# Editing a minibinder for a Streptomyces MaoC/PaaZ protein

The target was a MaoC/PaaZ C-terminal domain-containing protein from Streptomyces.

Target sequence: MTSTERDRAARDAVGDLMGVAPPAGAPEGRHHGGRVNGAGPLRAFTTAELPDHVGQVLGTSADHRIDQERVDAFARVTGDDQWIHVDPGRARAAGGTIVHGHLLLSLIPVMSTEAFTVTDAVRTVNHRLDGVRFRAPVPTGEGVRGRFRLTGARPRVRDWYELVLGVEIELLDGPVVCRAVQTYLCALRT

Starting binder: MSLAEFVEQAFKGFDEMTLFEKVKAHSALHRLQKALAEELDDPEIKARADKLEEVFVDSFEGIH

Backbone model:
Amino acid sequence: MTSTERDRAARDAVGDLMGVAPPAGAPEGRHHGGRVNGAGPLRAFTTAELPDHVGQVLGTSADHRIDQERVDAFARVTGDDQWIHVDPGRARAAGGTIVHGHLLLSLIPVMSTEAFTVTDAVRTVNHRLDGVRFRAPVPTGEGVRGRFRLTGARPRVRDWYELVLGVEIELLDGPVVCRAVQTYLCALRT
Amino acid sequence: MSLAEFVEQAFKGFDEMTLFEKVKAHSALHRLQKALAEELDDPEIKARADKLEEVFVDSFEGIH
């Protein structure tokens, strides 16, 4: 980051702290200086290659902007229609609605397909999701992305292969909002 | 504003912040930490900033 960009970022941070308005209306979005989409190049691996990448970030997903329509749809599908998610009028006092924590978790499968591929897997199954920690609410309308770090890779019996991934879901240009550990099993034969 | 000054002001005002003010301040802390990497090499400033981040995270408990 250049000195000029550093100065702007510092001024923006001060403005955010000093300029937070009382909640009297719909939540206000922040303009982030033109950053909209941020998926890195899609990386492909064979299971033979994966042990050499333990400890590394395999990839980062595309940006996922979660508007009120998506939040409402998730509420309808799950029955989780708490007012903080689906009632903008009532939520106005808090500054607006927020995205369900479980909606963020539900994005992990699509985010992982955007972040990396395992080319010799004929299918991949969700085996475990562990260590879920929600660190901050996501205001409705904000974007998120997932960052996938390989933390384990080993063969299993009957031509299965195990991947363990540290997942960090983060706001675009913001902090990590959710951490989890996703274990996938890849079948190497039909 | 320096990272240390931001951290001190946020601690002083924390109890008066609404939910979305805390969300915005948490994001601002993150952007400031990224922009001011030089100040993060000072262990005392880094420790104070890390503590403030955990104060925000703890205040969000159950709000997801």

Every structure and binding outcome here was computed, and none was measured in the lab.

## Helix 2 and the C-terminal tail

The first step was F20I/V23F/A25L/L32F. The binder's F20 had rested on target A94, G95, G96, I98 and P139, V23 on P137 and P139, and L32 on A10 and A13, while A25 grazed L17. In the prediction, these edits appeared to impair binding severely. The variant found no reliable placement, perhaps because three larger side chains crowded one helix. The starting design remained the parent, the best design so far and the basis for the next step.

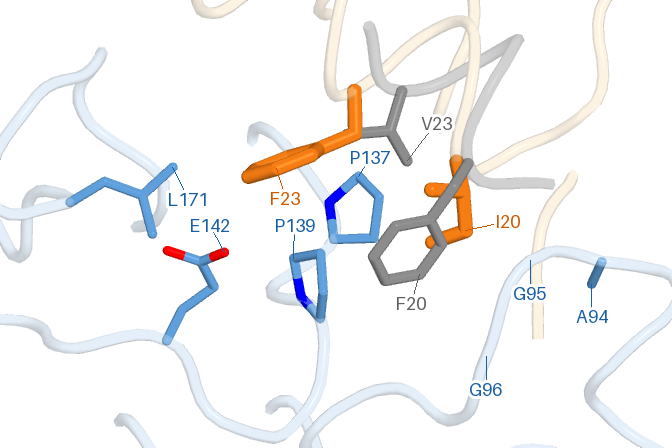
F20I and V23F near target A94, G96, P137 and P139, with old side chains gray, new ones orange and target residues blue. Each close-up shows one of several predicted models, with close polar atoms joined by dashes; the text follows the consensus of the predictions, so the two can differ.

Next came E21Q/A35E/V57S/H64Q. Binder E21 had touched target V20, A35 had met R6, and V57 had met R135. H64 lay against target F134 and A136, hydrogen bonding to the F134 backbone. The variant was predicted to bind far less strongly than the parent and was dropped. Its position was too uncertain to trace the loss to any one edit.

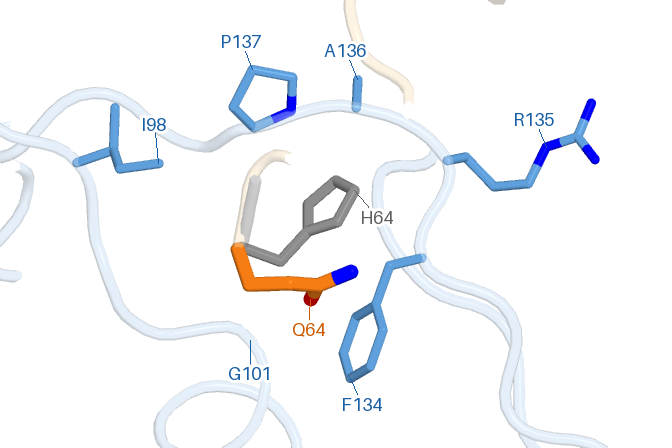
H64Q beside target F134, R135, A136 and P137.

T18N changed a binder loop residue that had no lasting contact with the target. Once it was introduced, the modeled interaction weakened, so the parent stayed. The binder shifted, and N18 only brushed target A93 and A94, which may have been too little to make up for the move.

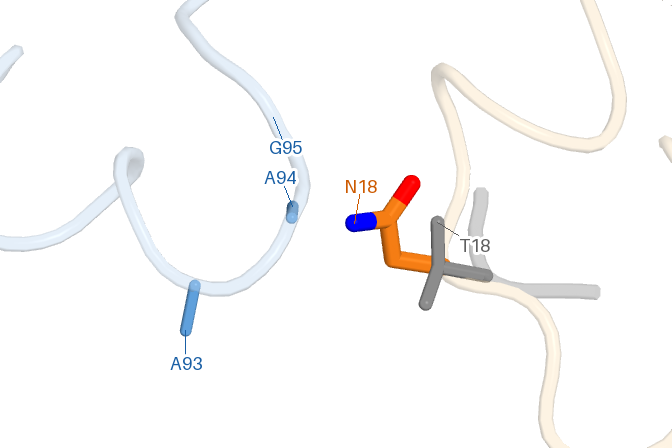
T18N near target A93, A94 and G95, with the old binder overlaid on the new pose.

H64Y replaced the binder's terminal histidine, the partner of target F134 and A136. When it was modeled, the complex was greatly destabilized, and the edit was set aside. No dependable pose emerged. Possibly the larger ring could not be accommodated as this parent sat on the target.

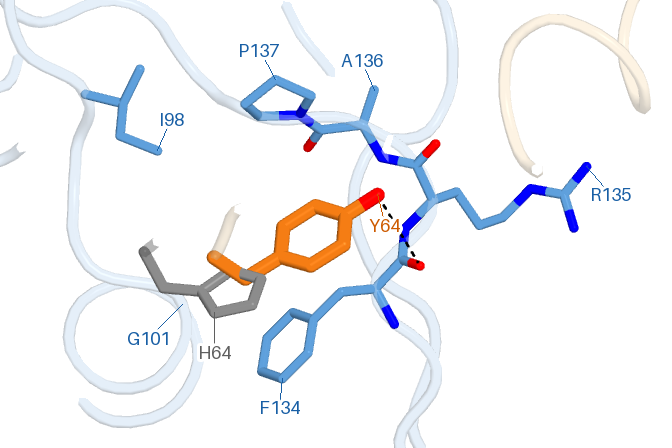
H64Y with target I98, G101 and F134 through P137.

T18N/F20I/V23I/H64Y combined edits at the binder's free T18, at F20 on the target's A94 to G96 stretch, at V23 on target P137 and P139, and at H64 on target F134 and A136. Introduced together, they were a predicted improvement for binding, and this variant became the parent.

N18 now leaned on target A94, the backbones of binder L19 and I20 hydrogen bonded with the A94 backbone, and L19 reached target I84. I23 kept the proline contacts. Y64 lay across target F134, A136 and P137, hydrogen bonding to the backbones of R135 and A136 and, through its own backbone, to G101. Trading F20 for the smaller isoleucine may have let the main chains approach, though no variant isolated that effect. T18N and H64Y had each hurt alone, so their effects evidently depended on the edits around them.

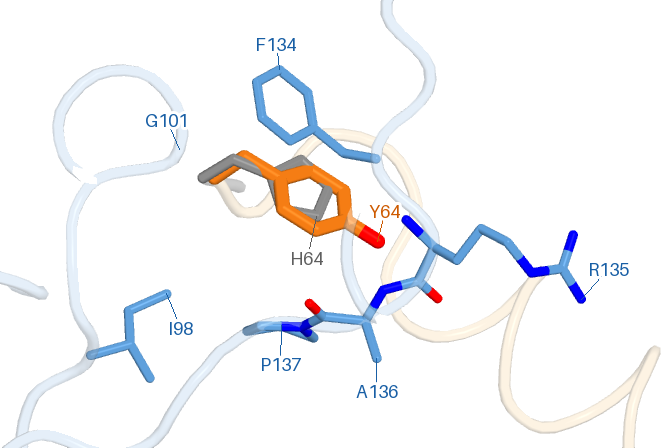
H64Y in the combined variant, with target G101 and F134 through P137.

In F11M/G13N/I63Y/Y64F, binder F11 had no regular partner, G13 grazed target A10, I63 grazed I98 and P137, and Y64 held the F134 to P137 loop. Carrying these edits, the binder was expected to attach about as firmly as before, and the parent was retained. In a shifted pose, Y63 met target I98 and binder Q9 met L17, while M11 and N13 stayed unengaged. F64 covered the loop without tyrosine's hydrogen bonds, so added packing may have offset their loss.

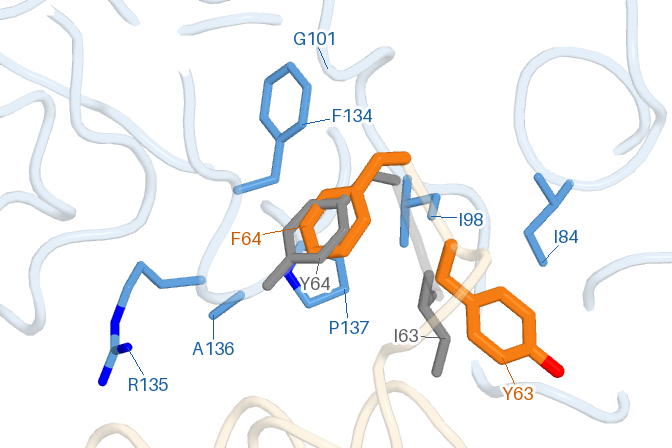
Y64F and I63Y among target I84, I98, G101 and F134 through P137.

## Around the target's P175, F134 and A94

E21Q/S27T altered binder E21, which in this parent lay on target V14 and M18, and S27, which skimmed target L171 and D173 to P175. The pair appeared to improve predicted binding and was carried forward. T27 settled against target P175, binder R31 gained a hydrogen bond to the D173 backbone, and Q21 kept no consistent contact. Threonine's extra methyl group plausibly suited the proline ring, although removing the charge at 21 could also have helped.

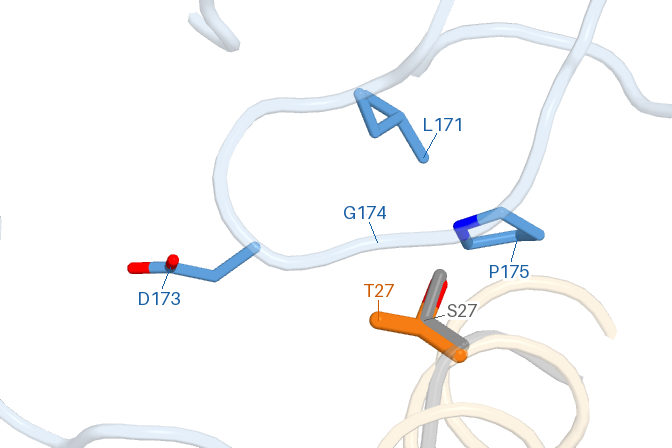
S27T beside target L171, D173, G174 and P175.

Y64N removed the binder tyrosine that covered target F134 to P137 and hydrogen bonded to that loop's backbone. The variant was computed to bind about as strongly as the parent, which kept its tyrosine. N64 touched target F134 and formed a backbone hydrogen bond with G101. Binder I63 picked up target P137, while L19 lost I84. These exchanges may have balanced out, suggesting that a ring at 64 was dispensable here.

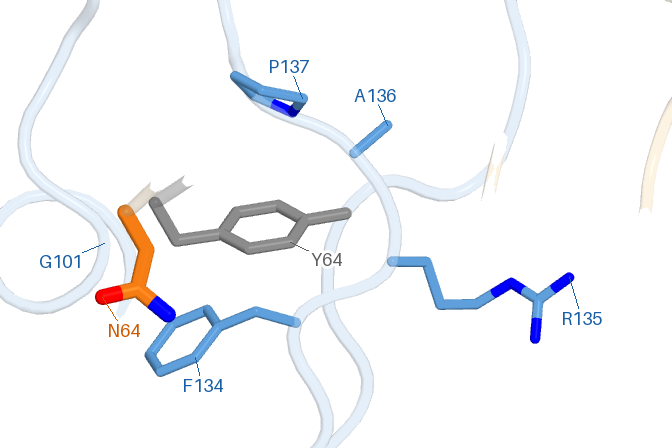
Y64N with target G101 and F134 through P137.

L19Y enlarged a binder leucine that nestled among target I84, A94 and I98 and shared a backbone hydrogen bond with A94. With the tyrosine in place, the predicted interaction weakened sharply, and leucine stayed. Y19 still touched target A94 but hydrogen bonded to the G96 backbone instead. The binder moved, and its I20 came away from G96. The ring was probably too bulky for the leucine's niche.

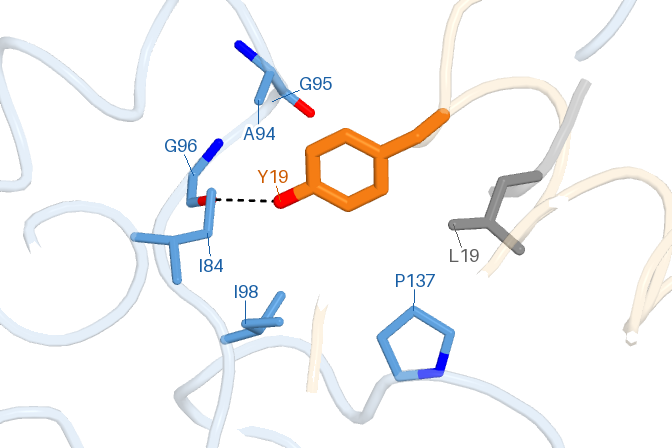
L19Y among target I84, A94, G96 and I98.

H26F replaced a binder histidine resting on target P175. Modeling it stabilized the complex, giving a new parent. F26 kept P175 and also reached target A136. A fully nonpolar ring likely made a better bridge between these hydrophobic side chains on separate target loops.

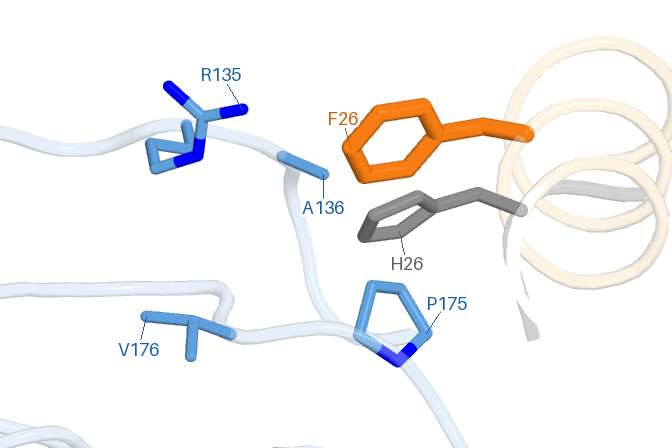
H26F with target R135, A136, P175 and V176.

## Helix 2 and its flanking helices

Before Q9Y/N18S/Q21T/I23F, binder Q9 touched target L17, N18 touched A94, Q21 skimmed G19, and I23 sat on P137 and P139. The set was a large setback for predicted binding and was not kept. Y9 and T21 had no stable partners, and S18 only brushed target A93 and A94. F23 extended its reach to target E142 and L171, but the binder shifted, losing L19's packing on A94, I20's on G96 and H30's hydrogen bond to G174. Both variants containing F23 fared badly, hinting that it was too large, though it was never tried alone.

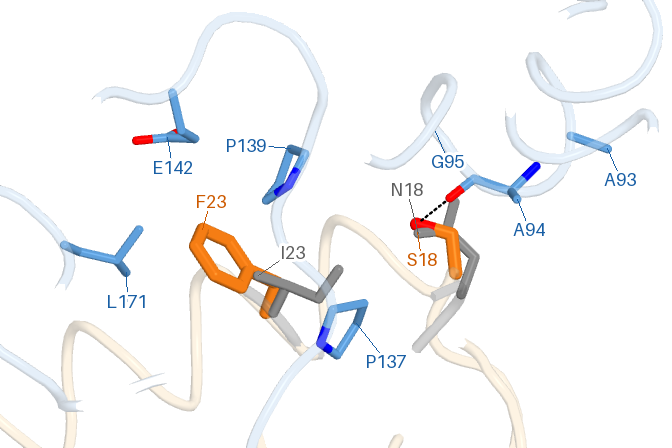
I23F and N18S near target A94, P137, P139, E142 and L171, with the old binder overlaid on the new pose.

H30Q changed a binder histidine that lay against target G174 and P175 and hydrogen bonded to the G174 backbone. With glutamine there, the binder was expected to attach less firmly, so H30 remained. Q30 held only P175, and binder I20 lost its packing against target A94. The rigid histidine ring probably positioned its hydrogen bond better than a flexible amide could.

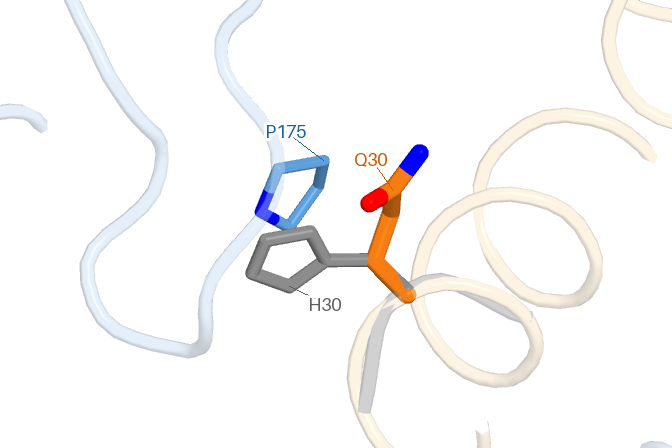
H30Q beside target P175, with the old binder overlaid on the new pose.

L19K/R31K put lysines in place of binder L19, on target A94 and I98, and R31, hydrogen bonded to the target's D173 backbone. The edits appeared to impair modeled binding greatly and were discarded. The variant could not be placed with confidence. A charge in the leucine's nonpolar niche could explain this, as could losing arginine's reach.

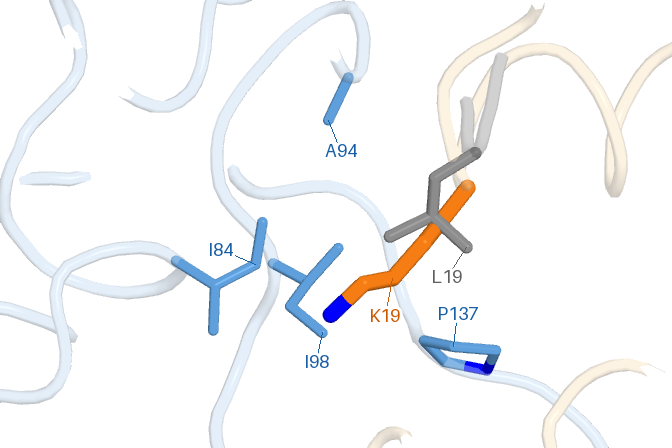
L19K near target I84, A94, I98 and P137, with the variant overlaid on the parent's pose.

Q9D/A10S/N18L/F60W involved binder Q9 and A10, which touched and grazed target L17 respectively, N18 on target A94, and F60 on A136 and P137. The variant was predicted to bind much more weakly than the parent, which stood. There was no trustworthy pose to explain why, though a charge beside L17 or an oversized ring at 60 might have contributed.

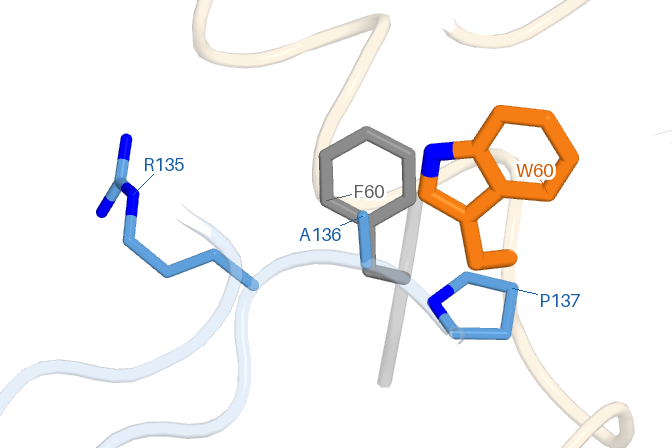
F60W beside target R135, A136 and P137.

F6R/A10D/K34Y/E53Q changed binder F6, which lay on target L17, A10 at the edge of that contact, the unengaged K34, and E53, which formed a salt bridge with target R135. Once these edits were in, the computed interaction weakened drastically, and the parent was kept. No clear pose formed. Charges around a hydrophobic leucine and the loss of the salt bridge were both plausible causes.

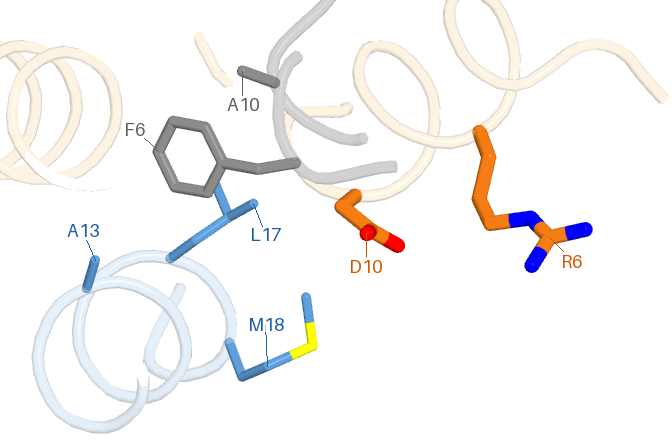
F6R and A10D near target A13, L17 and M18, with the variant overlaid on the parent's pose.

## The whole interface

The best design came from the H26F step and carried T18N/F20I/E21Q/V23I/H26F/S27T/H64Y. It was predicted to bind far better than the start, with a confidently modeled interface.

Final binder: MSLAEFVEQAFKGFDEMNLIQKIKAFTALHRLQKALAEELDDPEIKARADKLEEVFVDSFEGIY

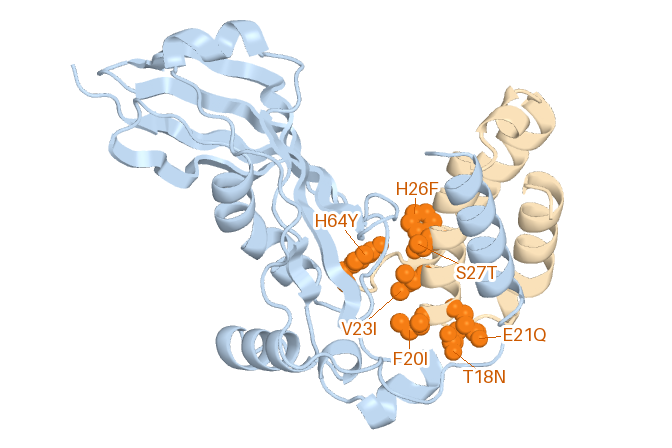
The final complex, with the target pale blue, the binder pale orange and side chains that differ from the start as orange spheres.

The predictions favored medium-sized aliphatic side chains at binder positions 19, 20 and 23, against target A94, I98, P137 and P139, with backbone hydrogen bonds to A94. Around target P175, they favored a nonpolar ring at 26, threonine at 27 and histidine at 30, with binder R31 reaching the D173 backbone. Single edits supported L19, F26 and H30, whereas the other preferences rested on combinations.

On the flanks, the favored design kept binder F6 on target L17, F60 on A136 and P137, and the acidic E53 opposite R135. Position 64 depended on context: tyrosine hurt the starting binder, yet later served about as well as asparagine. The predictions argued against tyrosine at 19 and glutamine at 30 and, more tentatively, against extra bulk at 23 or 60 and charges at 19 or facing the target's L17.